# A nanobody against the strand surface of CusF

The binder covers a surface made mostly of β-strands on CusF, a copper-binding protein from Alphaproteobacteria. Aliphatic side chains lie there among threonine, glutamine, lysine and arginine.

Target sequence: MLRIATLLIFLATPLAAHEPGIGPNGGMRVDASPYRVELVPSGTVVNVYVTMDDESAVDTLTMTGTAILLIGGKPVRAPLAPTTPGVLSADTGVEIPADVKGAIQITGADGKTVQAKF

Starting nanobody (VHH): QVQLQESGGGLVQAGGSLRLSCAASERPVSDYTMGWYRQAPGKEREFVATILQSGITLYADSVKGRFTISRDNAKNTVYLQMNSLKPEDTAVYYCAADEPGGYDGPDYWGQGTQVTVSS

The two are predicted to dock like this:
Amino acid sequence: MLRIATLLIFLATPLAAHEPGIGPNGGMRVDASPYRVELVPSGTVVNVYVTMDDESAVDTLTMTGTAILLIGGKPVRAPLAPTTPGVLSADTGVEIPADVKGAIQITGADGKTVQAKF
Amino acid sequence: QVQLQESGGGLVQAGGSLRLSCAASERPVSDYTMGWYRQAPGKEREFVATILQSGITLYADSVKGRFTISRDNAKNTVYLQMNSLKPEDTAVYYCAADEPGGYDGPDYWGQGTQVTVSS
Repeated sequence: MLRIATLLIFLATPLAAHEPGIGPNGGMRVDASPYRVELVPSGTVVNVYVTMDDESAVDTLTMTGTAILLIGGKPVRAPLAPTTPGVLSADTGVEIPADVKGAIQITGADGKTVQAKF
Repeated sequence: QVQLQESGGGLVQAGGSLRLSCAASERPVSDYTMGWYRQAPGKEREFVATILQSGITLYADSVKGRFTISRDNAKNTVYLQMNSLKPEDTAVYYCAADEPGGYDGPDYWGQGTQVTVSS
């Protein structure tokens, strides 16, 4: 008699839009209420993906910002500007480590500024 | 334009502590990203610590865990608490301020205070 045991594998889904961690674009994602922001370095460019806390789209065309990245033990500052929908980008002119630490400051259309640490 | 004056430097033995102060005038420190930099003889000036307007802090790797930047808006003063000092920390320490929206490093500098760490 063959007995078939069905093993149910419970797959835990990743938690929670508000927890710091790896974001949908592979970078570090953090809260900067009312936004969620994700820092994605690529070569000399850093891309900052911006959504609302509830994951709804943000119009980044009206936003400005600054990235402050610790590269080689030094703060490298670069202006963040809109590049594609939902993204602010800065070219630092220097190669950015994948695990870079730093902060961003972003200012919305209402003139209010938020900051996030990575 | 903000004016910055450092104090609290001096001679200290290795393993000791100092607290540097940066008194600001003309403008509130809360309007700026504030920072500490240092320059040893024959070396380029290097970043030590910064405190953003929000209170977020960033540190150079060489001082992380030993130094603490803080801000007292009521006294219009920024501090650098330096613990577990090493001879390598010997330098002139400068307070600095960045204008909002500035990108080319600090806009305003103090005159510096000497820190000497003896073995």

All structures here are computed, and every statement about binding is a prediction drawn from them rather than a measurement. Residues are numbered sequentially along each chain, not by an antibody scheme.

At the start, the binder's CDR2 lies across target Ile68, Leu70 and the stretch from Gln115 to Lys117. CDR3 meets target Thr66 and Arg77 through Pro79, while framework Phe47 rests on target Leu70, Lys74 and Pro75. Every replacement is in the binder, and each mutant is made from and compared with the working design, the best one so far.

## CDR2 and CDR3 across the strands

If we introduce Ser54Leu, we see tighter predicted binding. In CDR2, serine lies against target Gln115 and hydrogen-bonds to it. Leucine gives up that side-chain bond but keeps the packing and also reaches target Thr113. Covering more of the strand with a nonpolar side chain plausibly outweighs the lost bond. This mutant becomes the working design.

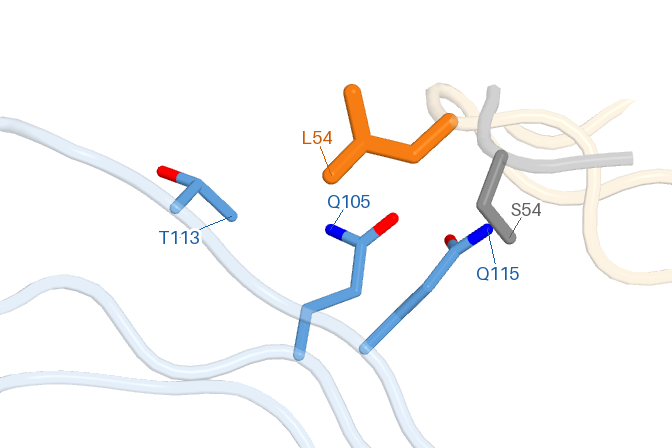
Ser54Leu, with the old side chain in gray, the new one in orange, and target Gln105, Thr113 and Gln115 in blue. The close-ups each come from a single predicted structure, whose polar contacts are dashed; a bond that most other predictions lack is treated as absent in the text.

Leu52Gly/Glu99Asp is worth a look, because it greatly impairs predicted binding. Beforehand, Leu52 in CDR2 rests on target Ile68, and Glu99 in CDR3 has a backbone hydrogen bond to target Arg77. The mutant cannot be placed reliably on the target. Glycine removes a hydrophobic contact and may loosen the loop, but the two replacements cannot be judged separately.

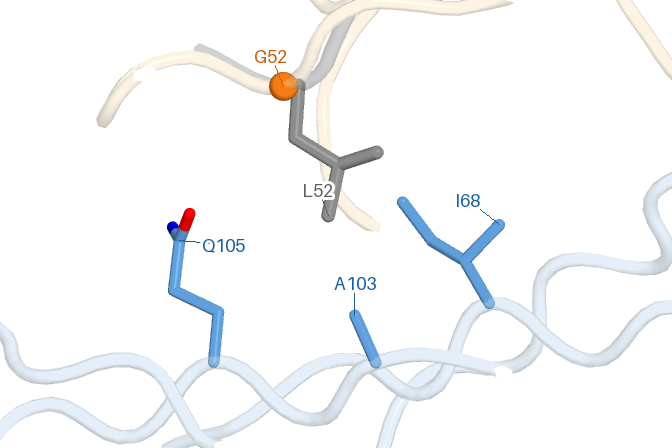
Leu52Gly, with target Ile68, Ala103 and Gln105.

Put simply, Pro100Gln is expected to make the binder stick less tightly. This CDR3 proline only grazes target Arg77, and glutamine finds no lasting partner. Binder Tyr103 gains packing against target Thr92 and a hydrogen bond to the backbone of target Asp91, so the contacts do not readily explain the loss. Proline's rigidity may help shape the loop.

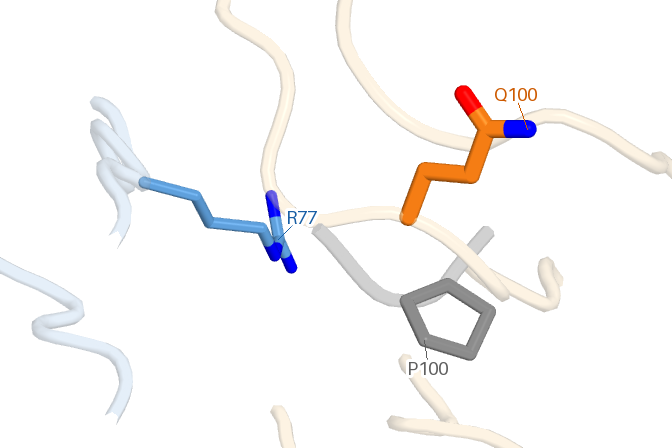
Pro100Gln, with target Arg77.

Leu54Glu/Ile56Phe: a much worse binder, as modelled. Glutamate leaves the leucine's partners, target Thr113 and Gln115, for target Gln105. Phenylalanine retains the isoleucine's packing along target Gln115, Ala116 and Lys117, adding Ala103 and a backbone hydrogen bond to Gln115. The cost could come from charge at binder position 54, bulk at 56, or both.

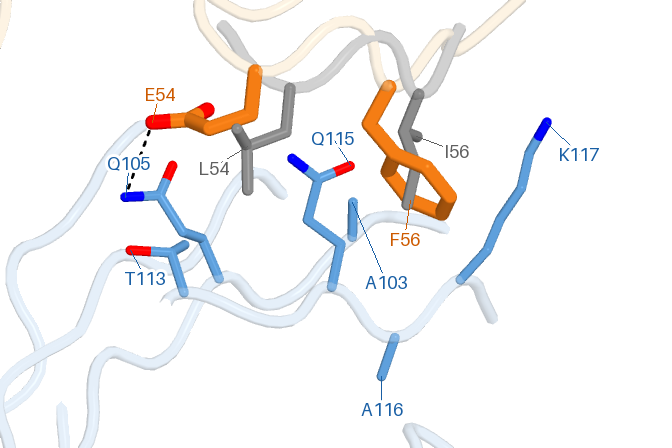
Leu54Glu/Ile56Phe, with target Ala103, Gln105, Thr113 and Gln115 through Lys117.

## The tip of CDR2

Predicted binding after Gly55Ala is about the same. Glycine and alanine both merely brush target Gln115, so the added methyl group appears to be tolerated without contributing. The working design keeps glycine.

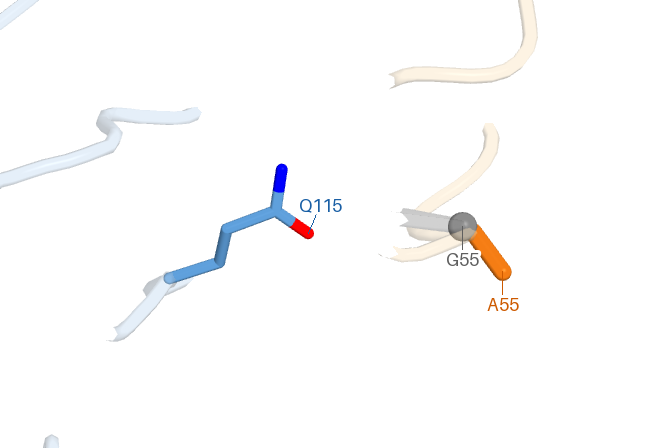
Gly55Ala, with target Gln115.

What Leu52Asn does to computed binding is reduce it sharply. Leucine sits against target Ile68, whereas the asparagine mutant has no dependable bound arrangement. The two side chains are similar in size and branching, which suggests that nonpolar character matters here.

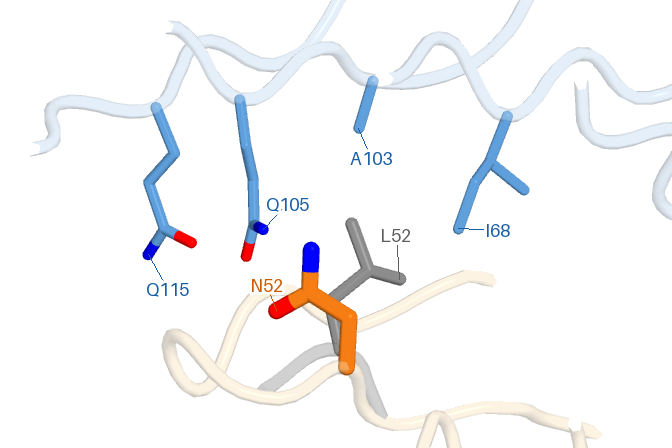
Leu52Asn laid onto the earlier design's pose, with target Ile68, Ala103, Gln105 and Gln115.

If we introduce Leu54His, the prediction is looser binding. Histidine touches target Thr113 and Gln115 just as leucine does, and binder Leu52 gains a contact with target Gln105. The contacts alone do not account for the decline, though a flat, polar ring may fit less well than an aliphatic chain.

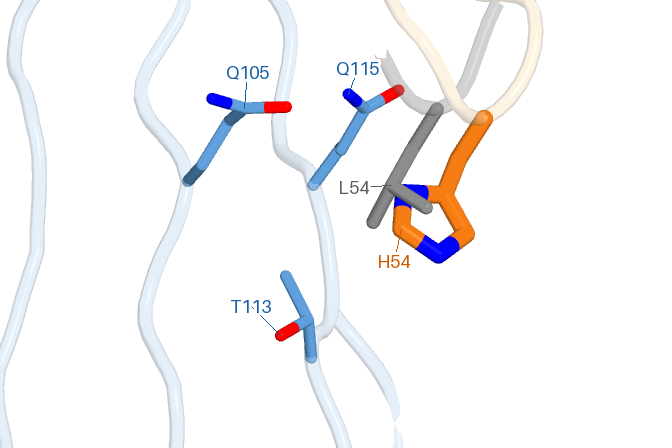
Leu54His, with target Gln105, Thr113 and Gln115.

Leu52Lys deserves attention because it severely weakens modelled binding. With lysine replacing the leucine that meets target Ile68, the binder's placement becomes uncertain. Lysine has a long hydrocarbon stem, but its charged tip is probably costly to bury beside an isoleucine.

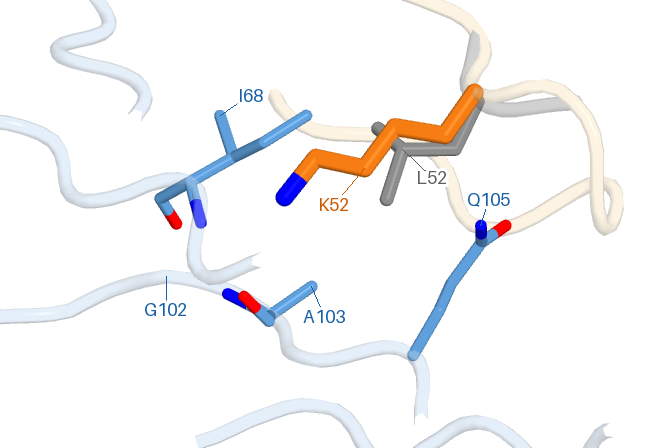
Leu52Lys laid onto the earlier design's pose, with target Ile68, Gly102, Ala103 and Gln105.

In short, Leu54Val loosens the binder's predicted hold. Valine keeps the contact with target Gln115 but, one carbon shorter than leucine, no longer reaches target Thr113. Together with the histidine mutant, this suggests that the position benefits from both reach and aliphatic character.

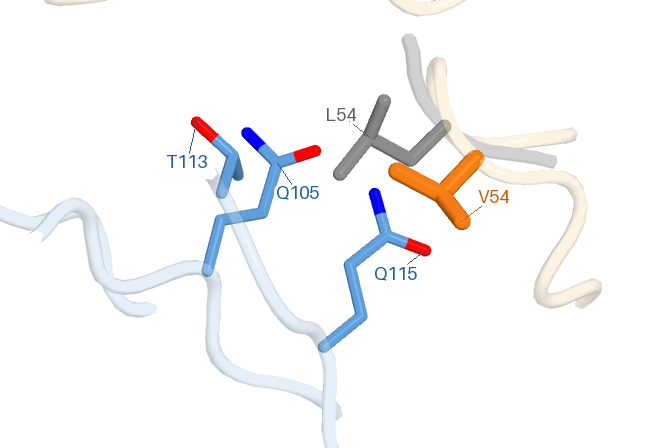
Leu54Val, with target Gln105, Thr113 and Gln115.

Leu52Asn/Leu54Arg: a far poorer binder, by prediction. The two leucines that cover target Ile68, Thr113 and Gln115 give way to a polar and a charged residue, and no trustworthy complex emerges. Leu52Asn does this on its own, so little can be learned about the arginine. The working design still carries only Ser54Leu.

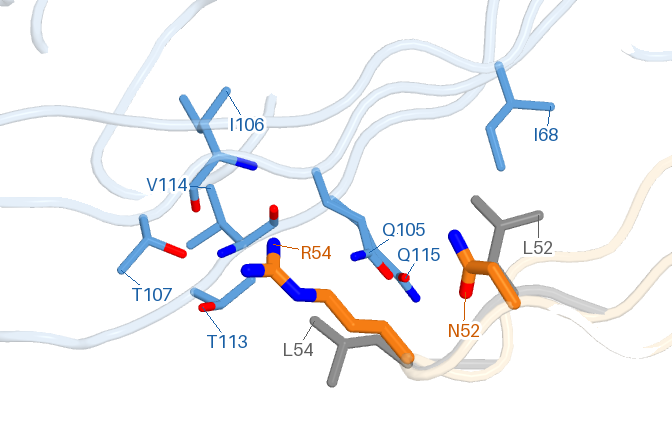
Leu52Asn/Leu54Arg laid onto the earlier design's pose, with target residues including Ile68, Gln105, Thr113 and Gln115.

## CDR3 and the base of CDR2

Computed binding after Glu99Leu is essentially unchanged. The backbone hydrogen bond from this CDR3 position to target Arg77 disappears, and leucine makes no consistent contact. Meanwhile, binder Gly55 gains a backbone hydrogen bond to target Gln115. These changes may offset each other, or position 99 may matter little. The replacement is not carried forward.

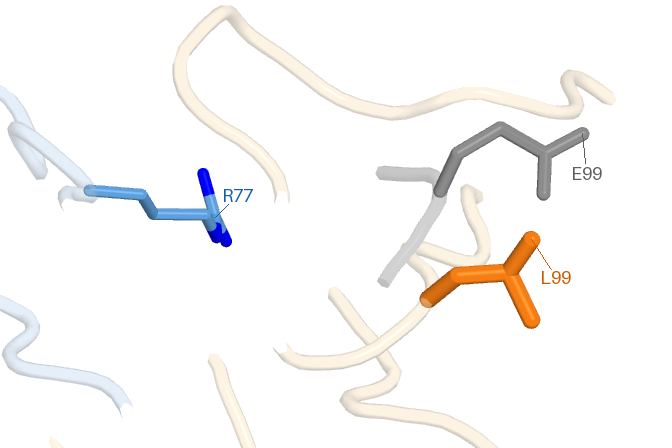
Glu99Leu, with target Arg77.

Relative to the working design, Leu58Tyr/Tyr103Leu cuts predicted binding steeply. Binder Leu58 in CDR2 nestles against target Leu70, Gly102, Ala103 and Lys117, and binder Tyr103 in CDR3 covers target Ala78 and Pro79. The mutant's position is too uncertain to assign new contacts. Tyrosine may be too large for the leucine's niche, but neither replacement is tested alone.

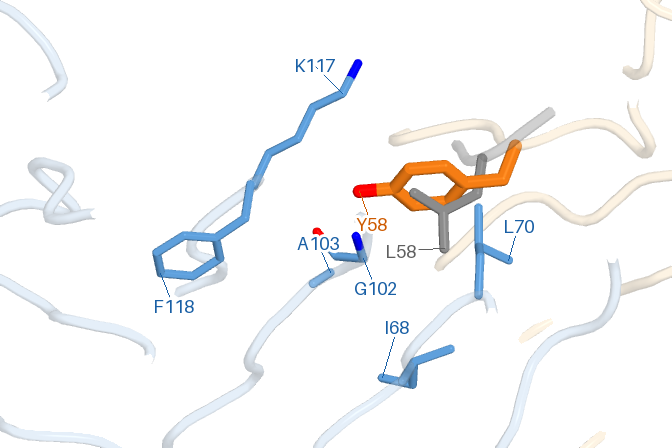
Leu58Tyr, with target Ile68, Leu70, Gly102, Ala103, Lys117 and Phe118.

If we introduce Asp98Glu/Tyr103Val, we see tighter modelled binding. Binder Asp98 forms a salt bridge with target Arg77 in the starting design but only lies against it in the working design. Glutamate, one methylene longer, makes both contacts. Valine keeps the tyrosine's packing on target Ala78 and Pro79 and adds Arg77.

Elsewhere, binder Tyr37 gains a hydrogen bond to target Arg77, and binder Gly101 gains a backbone hydrogen bond to target Thr66. A longer acid and a smaller hydrophobic residue may let CDR3 settle more snugly, although the credit belongs to the pair. Both replacements join the working design.

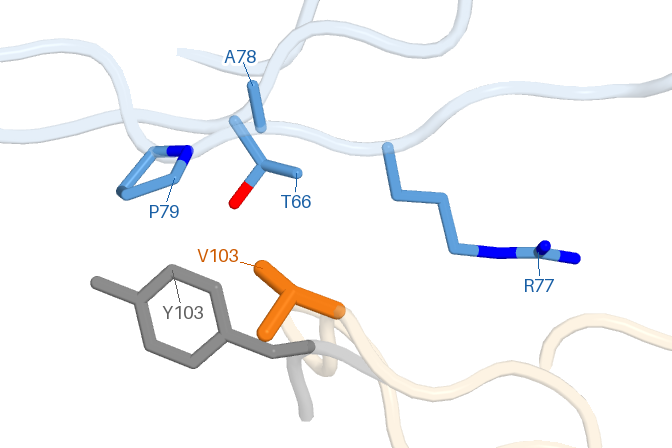
Tyr103Val, with the old binder laid onto the new pose beside target Thr66, Arg77, Ala78 and Pro79.

## CDR2 around target Gln115

Ile56Tyr merits a look, because it greatly impairs computed binding. Tyrosine lies along target Gln115, Ala116 and Lys117 as isoleucine does, and adds a hydrogen bond to the Gln115 backbone, so lost contacts are not the explanation. An aromatic ring may fit poorly against this strand, which would also agree with the Leu54Glu/Ile56Phe result.

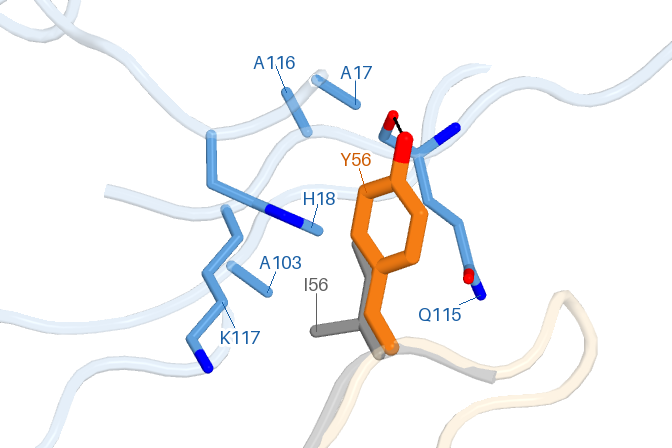
Ile56Tyr, with target Ala17, His18, Ala103 and Gln115 through Lys117.

Put simply, Leu52Tyr is predicted to make the binder stick far less tightly. Leucine now touches target Ile68 and Gln115. Tyrosine keeps both and adds target Ala103, but binder Leu54 loses a backbone hydrogen bond to Gln115. The larger ring may push the neighbouring backbone out of place. The working design retains Leu52 and Ile56.

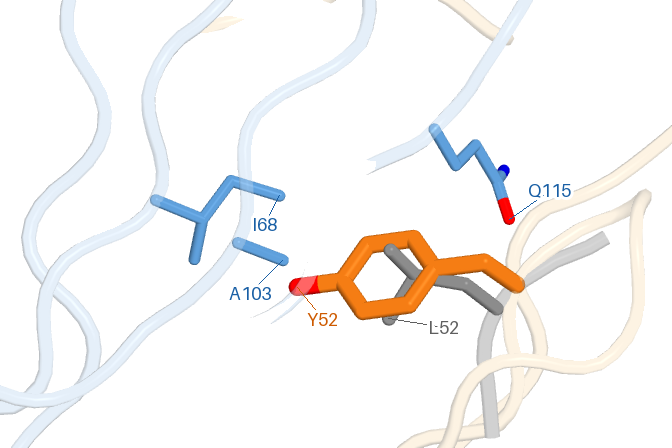
Leu52Tyr, with target Ile68, Ala103 and Gln115.

Gln53Asn: a better binder, as computed. Glutamine at this CDR2 position hardly reaches target Gln115, whereas asparagine hydrogen-bonds to it. The shorter side chain probably positions the same amide group better, with less flexibility to lose. The replacement is kept.

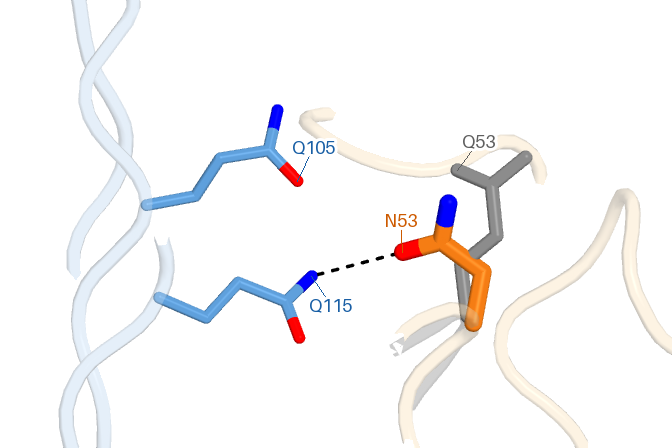
Gln53Asn, with target Gln105 and Gln115.

## The interface as a whole

The best design is Gln53Asn/Ser54Leu/Asp98Glu/Tyr103Val. It is predicted to bind far better than the starting nanobody, and its interface is modelled with confidence.

Final sequence: QVQLQESGGGLVQAGGSLRLSCAASERPVSDYTMGWYRQAPGKEREFVATILNLGITLYADSVKGRFTISRDNAKNTVYLQMNSLKPEDTAVYYCAAEEPGGVDGPDYWGQGTQVTVSS

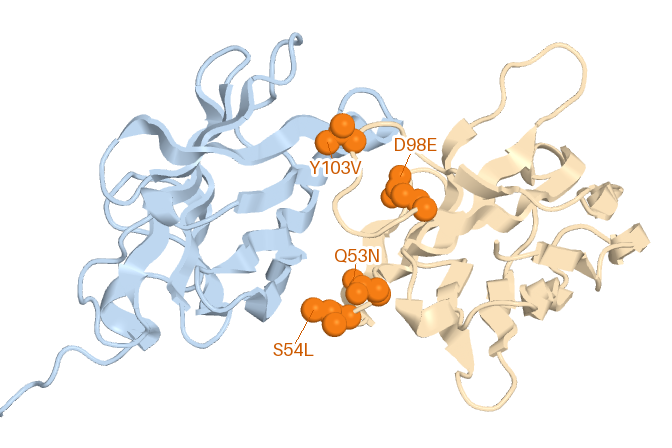
The final complex, with the target in pale blue, the binder in pale orange, and side chains that differ from the start as orange spheres.

Along target Gln115 to Lys117, the predictions favor a CDR2 with medium-sized aliphatic side chains and one short amide. In the final model, binder Leu52, Leu54 and Ile56 all pack against target Gln115, and binder Asn53 hydrogen-bonds to it. Binder Thr57 makes a backbone hydrogen bond to target Lys117, binder Leu58 covers target Gly102 and Lys117, and framework Phe47 covers target Leu70 and Pro75.

In CDR3, they favor glutamate at 98 to pair with target Arg77, together with a compact valine at 103 over target Ala78 and Pro79. They also prefer proline to glutamine at 100.

On the binder, they argue against polar, charged or aromatic residues at 52, histidine or valine in place of leucine at 54, and tyrosine at 56. On this surface, added contacts from a bulkier CDR2 side chain are no assurance of tighter predicted binding.